The target is an FCD domain-containing protein, or one domain of it: MTADLRRSLLELHRLLLDHQRRQVERISGRMSAAELLQAATEDLRFSWITELFGPIAALDAAHHDGDEAAAERATEQLRALLLEPDPEGGFGRRYLQVLQEEPAVVLVHRDVTAALR

The starting binder is a nanobody, numbered sequentially along its chain: AVQLQASGGGFVQPGGSLRLSCAASGFLDGIFYMGWFRQAPGKEREFVSAIILLIGSAYYADSVKGRFTISRDNSKNTVYLQMNSLRAEDTATYYCAAKEPRSRNGGRPKDYWGQGTQVTVSS

The predicted pose of the binder on its target:
């Protein structure tokens, strides 16, 4: 995994987490740090982002371990999620919506997809 | 499974500093954050600080902001809590924790806890 791909994926994850935090706060009021971390691990409103977290973490671990086969498997999972997001899928539906709402996410999406091709 | 070993507690005067370490052994795959909780005698366990392992974002309880700093050694499975400007109210047993997220299939999130390390701040 190139350093540019890693950096862009981590930024994408951060932006999605921030987006979801803001959506929840608009309805339920300000979240403390403890509440955000609990929600990010336990709340179904955040679970769609976990589908992106998993492959990124796997790719990062594979790079650290020098495991090329694991890295390729994680990369293919990321391509499936990000190059052609499924508008009916748990992640894809929400991600496509965020792309229409958040210019910063669009910019990072372009960097990530260029690096994944 | 992850096993966590906390260390670095001790006795210190008010205004002093301590550095806690939490060493993880086992697979960290799937761990969303690692962090610190504390419990004083007769009180509920409370959140202190955490770091999201993947992105490095650090979070703090309001009571410790500006005094405590959480960090991770990227080449090690170790998280540190630098505690400065310690006060008597910081006296507690400090526990390291690691948390897995809930999967989209509704699987339960998993919590991993270390043994506590005692921090005592007294004149």
């Amino acid at each position: 995994m190139t350093a540019d791909l890693r950096r862009s994926l981590l930024e994408l994850h951060r932006l999605l987490l921030d987006h979801q935090r803001r959506q929840v706060e608009r309805i339920s009021g300000r979240m403390s740090a403890a509440e955000l971390l609990q929600a990010a691990t336990e709340d179904l409103r955040f679970s769609w982002i976990t589908e992106l977290f998993g492959p990124i973490a796997a790719l990062d671990a594979a790079h650290h371990d020098g495991d090329e086969a694991a890295a390729e498997r994680a990369t293919e999972q990321l391509r499936a999620l990000l190059l052609e997001p499924d508008p009916e899928g748990g992640f894809g539906r929400r991600y496509l919506q965020v792309l229409q709402e958040e210019p910063a996410v669009v910019l990072v999406h372009r960097d990530v997809t260029a690096a994944l091709r | 499974a992850v096993q966590l070993q906390a260390s670095g507690g001790g006795f210190v005067q008010p205004g002093g500093s301590l550095r806690l370490s939490c060493a993880a052994s086992g697979f960290l795959d799937g761990i969303f954050y690692m962090g610190w909780f504390r419990q004083a005698p007769g009180k509920e366990r409370e959140f202190v600080s955490a770091i999201i392992l993947l992105i490095g974002s650090a979070y703090y309880a309001d009571s410790v902001k500006g005094r405590f700093t959480i960090s991770r050694d990227n080449s090690k499975n170790t998280v540190y809590l630098q505690m400065n400007s310690l006060r008597a109210e910081d006296t507690a047993t400090y526990y390291c924790a690691a948390k897995e997220p809930r999967s989209r299939n509704g699987g339960r999130p998993k919590d991993y806890w270390g043994q506590g390390t005692q921090v005592t701040v007294s004149s």

All structures and binding outcomes here are computed, and none has been measured.

## Mutant 1: D29P

Is D29P, in the binder's CDR1 loop, an upgrade on the starting design?

Prediction: Yes, an upgrade. D29 only grazes A61 on a target helix, whereas proline rests against it. An alanine offers nothing to a carboxylate, so a nonpolar ring is plausibly the better neighbour, and proline may also steady the loop. D29P is kept, and this mutant becomes the reference, the best design so far and the basis for the next comparison.

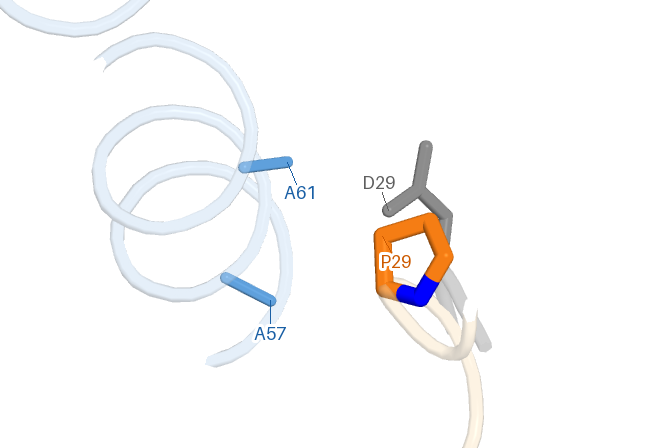
D29P beside target A57 and A61, with the old side chain in gray, the new one in orange and target residues in blue. Dashes in these pictures mark polar contacts in a single prediction; the discussion ignores those that don't recur across predictions.

## Mutant 2: R102H

A colleague thinks that R102H, in CDR3, binds more poorly than the reference. Is that so?

Prediction: Yes, weaker binding is expected. Both arginine and histidine make a backbone-to-backbone hydrogen bond with target T41, bond to the backbone of target E42, and lie against E42 and L44. These unchanged contacts do not explain the loss. The binder keeps R102.

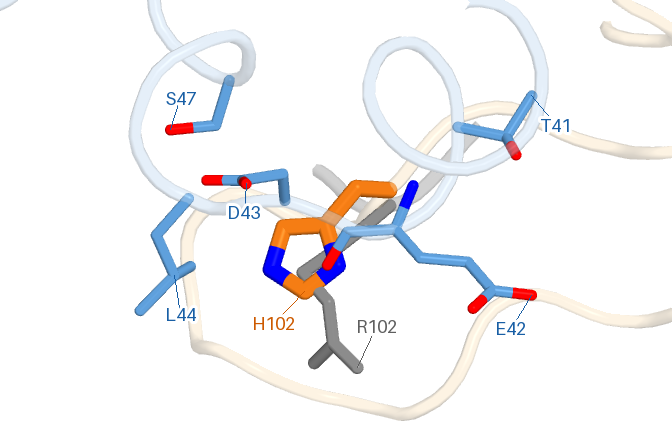
R102H with target T41, E42, D43, L44 and S47.

## Mutant 3: F32R

What verdict describes the effect of F32R, in CDR1, on binding?

Prediction: Decline, and a large one. In the reference, F32 sits among target H13, L17, A40, T41 and F53, helical residues from well-separated parts of the chain. With arginine, the binder cannot be placed reliably on the target. A flexible, charged side chain is probably a poor substitute for a ring in this largely nonpolar site, and F32 stays.

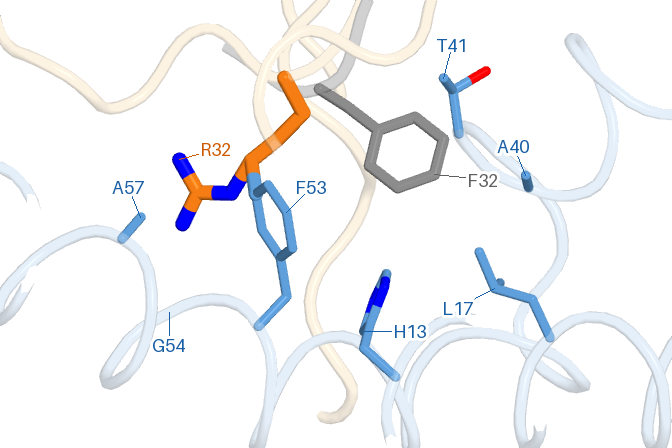
F32R among target H13, L17, A40, T41 and F53.

## Mutant 4: P101G

Would you estimate that P101G, in CDR3, improves, impairs or maintains binding?

Prediction: It likely maintains binding. Proline leans on target T41, T50 and F53, while glycine only brushes T41 and F53. Binder F32 and Y33 each lose a contact, and R102 loses its backbone bond to T41. In return, binder F47, L54 and R102 reach target A33, D60 and T50, respectively, which may compensate. The reference is unchanged.

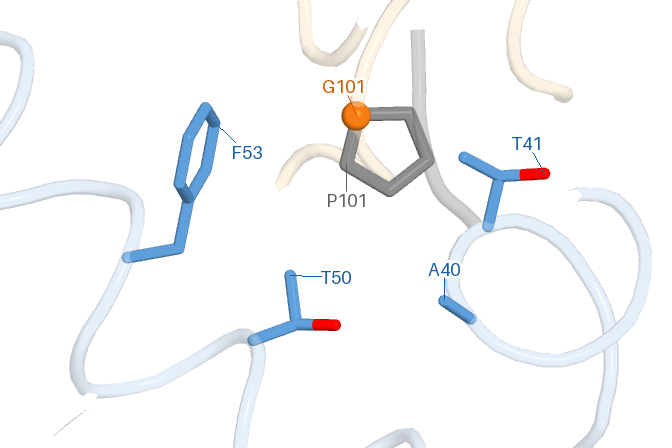
P101G near target A40, T41, T50 and F53.

## Mutant 5: P109H

Does P109H, in CDR3, disrupt the binder's association with the target?

Prediction: Yes, the modelled association is weaker. Histidine lies against target E42 as proline does, but binder P101 loses its contact with target T41. The bulkier side chain may nudge the loop out of position. The mutation is set aside.

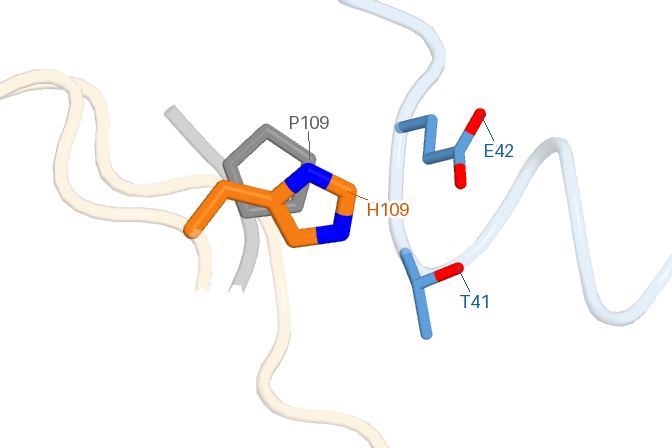
P109H beside target T41 and E42.

## Mutant 6: P101Y

Is P101Y, which puts an aromatic ring into CDR3, an upgrade?

Prediction: No, more of a sidegrade. Tyrosine keeps contact with target F53 and trades T41 and T50 for G54. Elsewhere the interface shifts much as it does with glycine, including the loss of binder R102's backbone bond to T41, and binder D62 gains a salt bridge to target R30. With glycine, proline and tyrosine faring alike, size seems to matter little here. P101 remains.

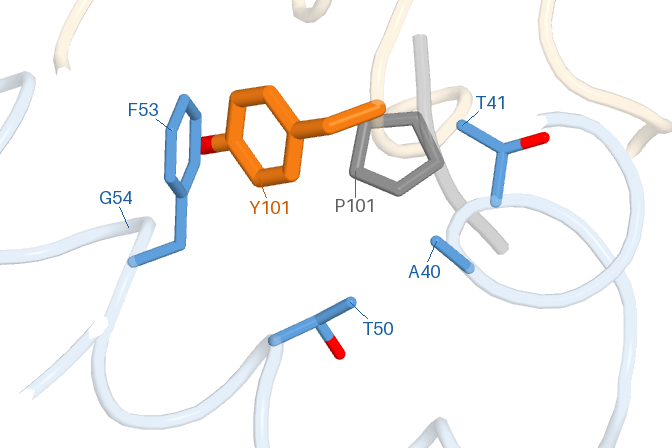
P101Y with target T41, T50, F53 and G54.

## Mutant 7: Y33K

Suppose someone tells you that Y33K, in CDR1, binds less well than the reference. Would you agree?

Prediction: Yes, computed binding is far poorer. Y33 covers L37 and T41, one turn apart on a target helix, and the lysine mutant yields no dependable bound structure. Lysine probably cannot replace the broad face of the ring, and it would bring a charge next to a leucine. Y33 is retained.

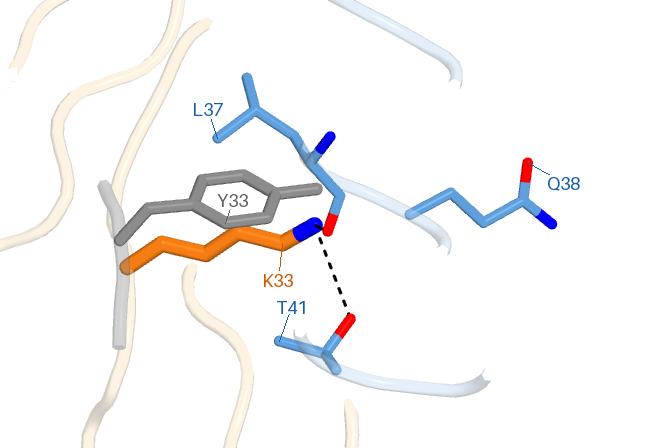
Y33K next to target L37, Q38 and T41.

## Mutant 8: F27M

What effect does F27M, in CDR1, have on binding?

Prediction: None to speak of. Neither phenylalanine nor methionine makes lasting contact with the target, so this exchange of hydrophobic side chains presumably leaves the binding surface much as it is. The reference keeps F27.

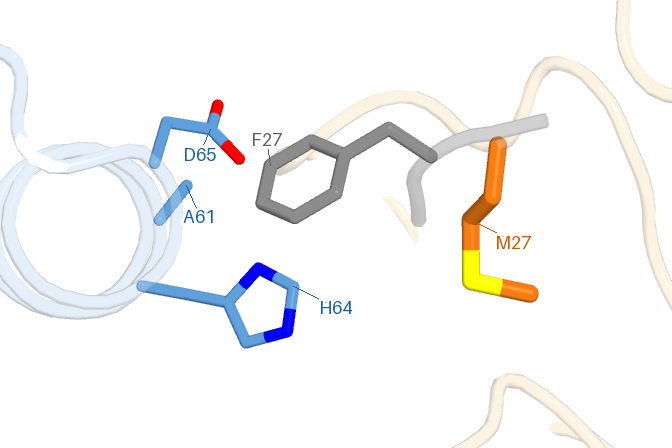
F27M with target A61, H64 and D65.

## Mutant 9: I52F

Is I52F, in CDR2, more likely to improve, impair or maintain binding?

Prediction: It likely impairs binding, and severely. Both side chains touch target L37. With phenylalanine, binder F47 gains target A33 and binder L54 gains A57 and D60, while binder F32 and P101 lose target L17 and T41, respectively. The larger ring may force the binder to sit differently, though these shifts alone do not account for so large a drop. I52 stays.

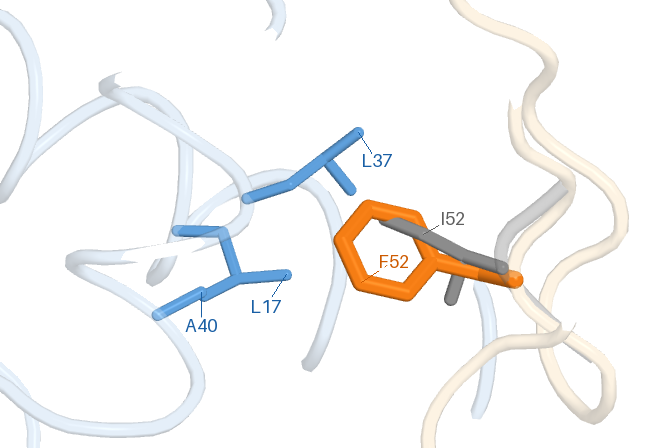
I52F near target L17, L37 and A40.

## Mutant 10: L54I

Does L54I, in CDR2, disrupt association with the target?

Prediction: Yes, association is expected to suffer. Leucine meets target L10, H13, F53 and I56, a mostly hydrophobic helical surface, and isoleucine keeps all but H13. The two are isomers, so shape is the likely cause: branching nearer the backbone may fill this site less well. The binder keeps L54.

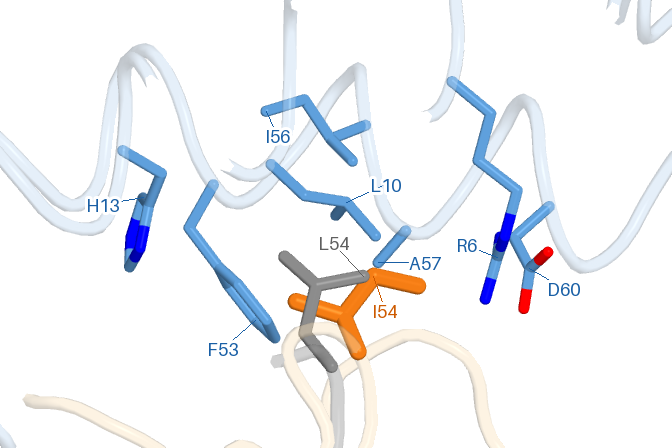
L54I among target L10, H13, F53 and I56.

## Mutant 11: P109A

Is P109A, in CDR3, an upgrade?

Prediction: Yes, an upgrade. Alanine preserves proline's contact with target E42, while binder K99 gains a hydrogen bond to target Q38 and framework residue F47 reaches target A33. Histidine also removes the proline ring yet fares worse, so backbone freedom alone is an unlikely explanation. A small side chain may be what lets the loop settle. P109A joins D29P in the reference.

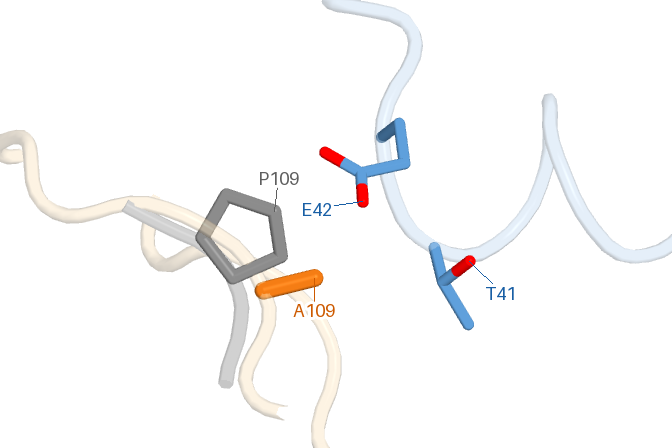
P109A beside target T41 and E42.

## Mutant 12: F32P

Is it true, as a colleague suggests, that F32P in CDR1 binds more poorly than the reference?

Prediction: Yes, and by a wide computed margin. Phenylalanine spans target H13, L17, A40, T41 and F53, whereas with proline no convincing arrangement of the complex emerges. Proline is nonpolar, but it is probably too short to fill the site and may also distort the loop. The mutation is dropped.

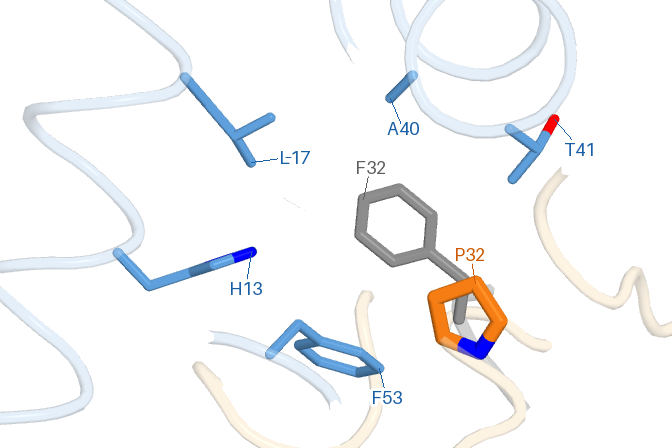
F32P among target H13, L17, A40, T41 and F53.

## Mutant 13: L54G

Which verdict sums up what L54G, in CDR2, does to binding?

Prediction: Decline. Leucine's packing against target L10, F53 and I56 gives way to glancing contact with R6 and L10. Binder K99 also loses its hold on target Q38, T41 and E42, although binder R104 picks up target S47. Together with L54I, this suggests that the site favors both the bulk and the shape of leucine, which stays.

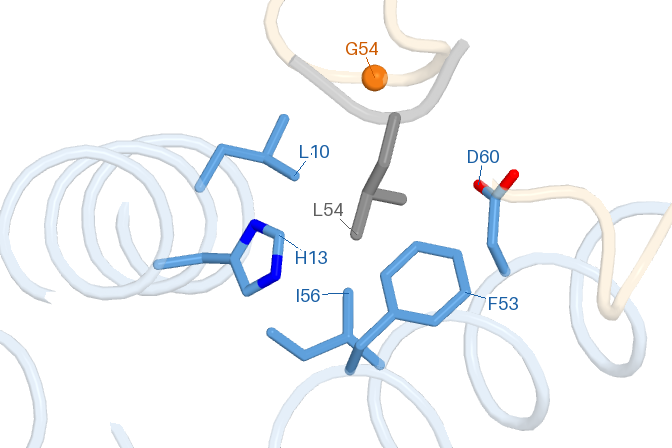
L54G with target L10, H13, F53, I56 and D60.

## Mutant 14: S103T

What is your estimate for S103T, in CDR3: does it improve, impair or maintain binding?

Prediction: It likely improves binding. Neither serine nor threonine touches the target consistently, so the contacts offer no explanation. A branched side chain might restrain the loop between binder R102 and R104, but that is conjecture. S103T is carried forward with D29P and P109A.

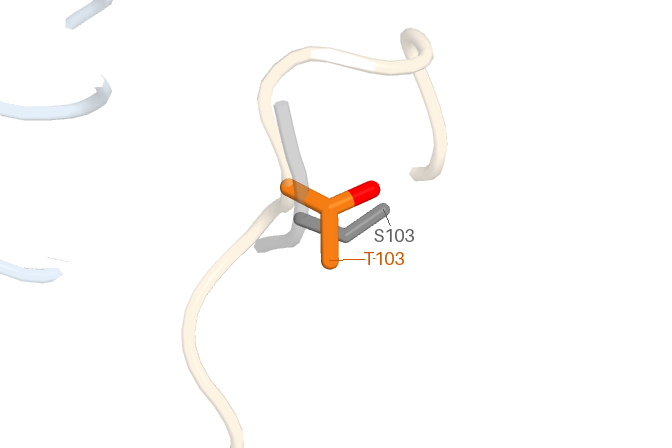
S103T, with no target residue close enough to be drawn.

## Mutant 15: F32Y

Does F32Y, which adds a hydroxyl to this CDR1 ring, disrupt association?

Prediction: No, modelled association is about the same. In the current reference, F32 contacts target A40, T41 and F53. Tyrosine keeps T41 and F53, gives up A40, and both touches and hydrogen-bonds to target H13. Retaining the aromatic ring seems to be what counts, and the new bond brings no clear net gain. The reference keeps F32.

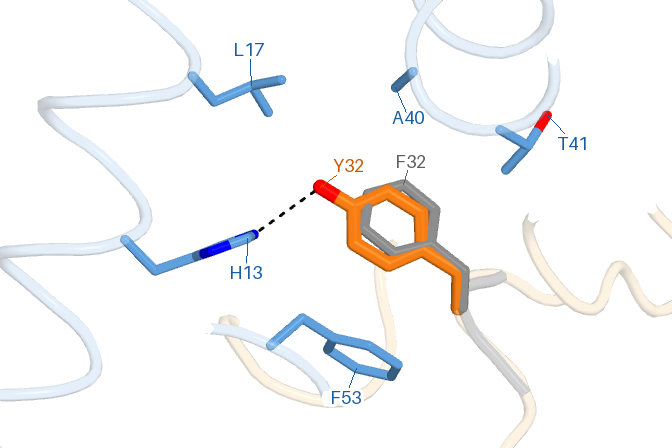
F32Y among target H13, L17, A40, T41 and F53.

## Mutant 16: K99R

Is K99R, which swaps one positive side chain for another in CDR3, an upgrade?

Prediction: No, closer to a sidegrade. Lysine lies against target T41 and E42 and forms a salt bridge with E42. Arginine stays against T41 but replaces the bridge with hydrogen bonds to Q38 and T41. Target E42 now meets binder R108, and bonds to the backbone of binder A109 instead of packing against that residue. One polar network appears to be worth about as much as the other, and K99 remains.

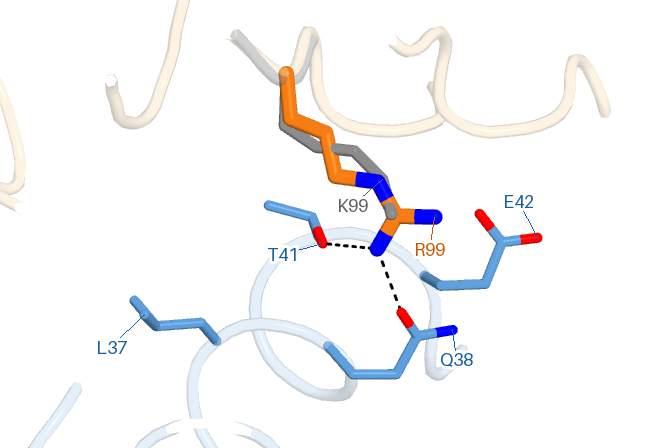
K99R near target L37, Q38, T41 and E42.

## Mutant 17: F32I

A colleague expects F32I, in CDR1, to bind more weakly than the reference. What do you think?

Prediction: Binding is indeed expected to be much weaker. Of phenylalanine's target partners A40, T41 and F53, isoleucine retains only F53. Binder K99 also loses target T41 and E42, salt bridge included. Hydrophobicity alone seems insufficient, since among the replacements for F32 only the aromatic tyrosine holds its own. F32 stays.

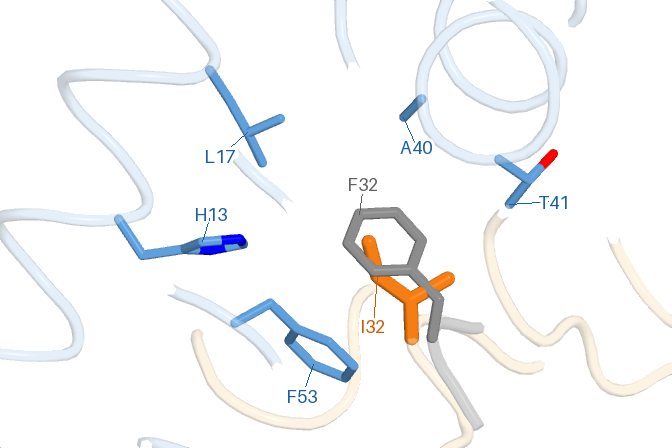
F32I among target H13, L17, A40, T41 and F53.

## Mutant 18: Y33I

How would you describe the binding consequence of Y33I, in CDR1?

Prediction: Decline, and a steep one. Isoleucine touches target L37 and T41 just as tyrosine does, so the contacts do not reveal the cause. Since lysine also fares badly, the position may depend on tyrosine's flat ring, either to cover the helix or to support neighbouring binder residues. Y33 is retained.

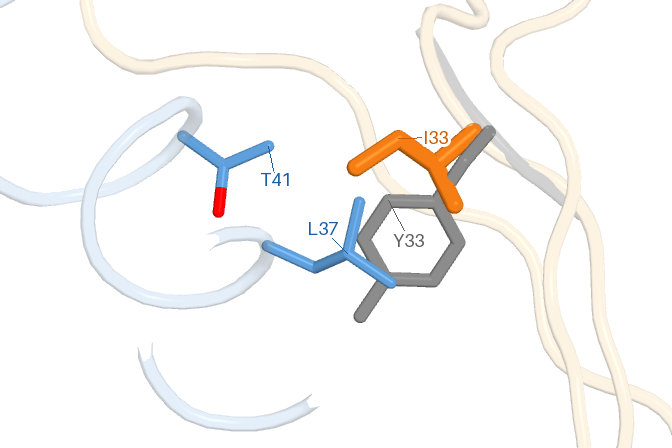
Y33I next to target L37 and T41.

## What the target wants from a binder

The best design in this series carries D29P, S103T and P109A. It is predicted to bind far better than the starting design, and its interface is modelled with confidence.

Its sequence is: AVQLQASGGGFVQPGGSLRLSCAASGFLPGIFYMGWFRQAPGKEREFVSAIILLIGSAYYADSVKGRFTISRDNSKNTVYLQMNSLRAEDTATYYCAAKEPRTRNGGRAKDYWGQGTQVTVSS

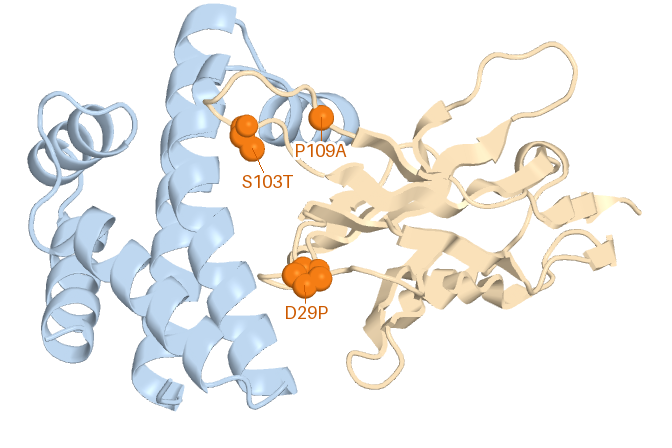
The whole final complex, with the target in pale blue, the binder in pale orange and the side chains changed by D29P, S103T and P109A as orange spheres.

The predictions favor a binder that lays closely fitted, mostly nonpolar side chains across the target's helices. In CDR1, that means phenylalanine or tyrosine at 32 against target T41 and F53, tyrosine at 33 over L37 and T41, and proline rather than aspartate at 29 beside A61. In CDR2, they favor isoleucine at 52 on target L37 and leucine at 54 against L10, F53 and I56. Binder F47, I55 and Y59 extend this surface, though no mutant tests them.

In CDR3, the predictions favor arginine over histidine at 102, beside target T41, E42 and L44, along with a small alanine at 109 and threonine over serine at 103. Binder K99 and R104 meet the target's acidic E42 and E51 with salt bridges. Position 99 accepts arginine about equally well, and position 101 tolerates both glycine and tyrosine.

The changes to avoid most, by their predicted cost, are removing the aromatic ring at binder position 32 or 33 and introducing one at 52. Shrinking or rebranching L54, or placing histidine at 102 or 109, also costs predicted binding. At the core of this interface, the predictions favor a matching shape over hydrophobicity alone.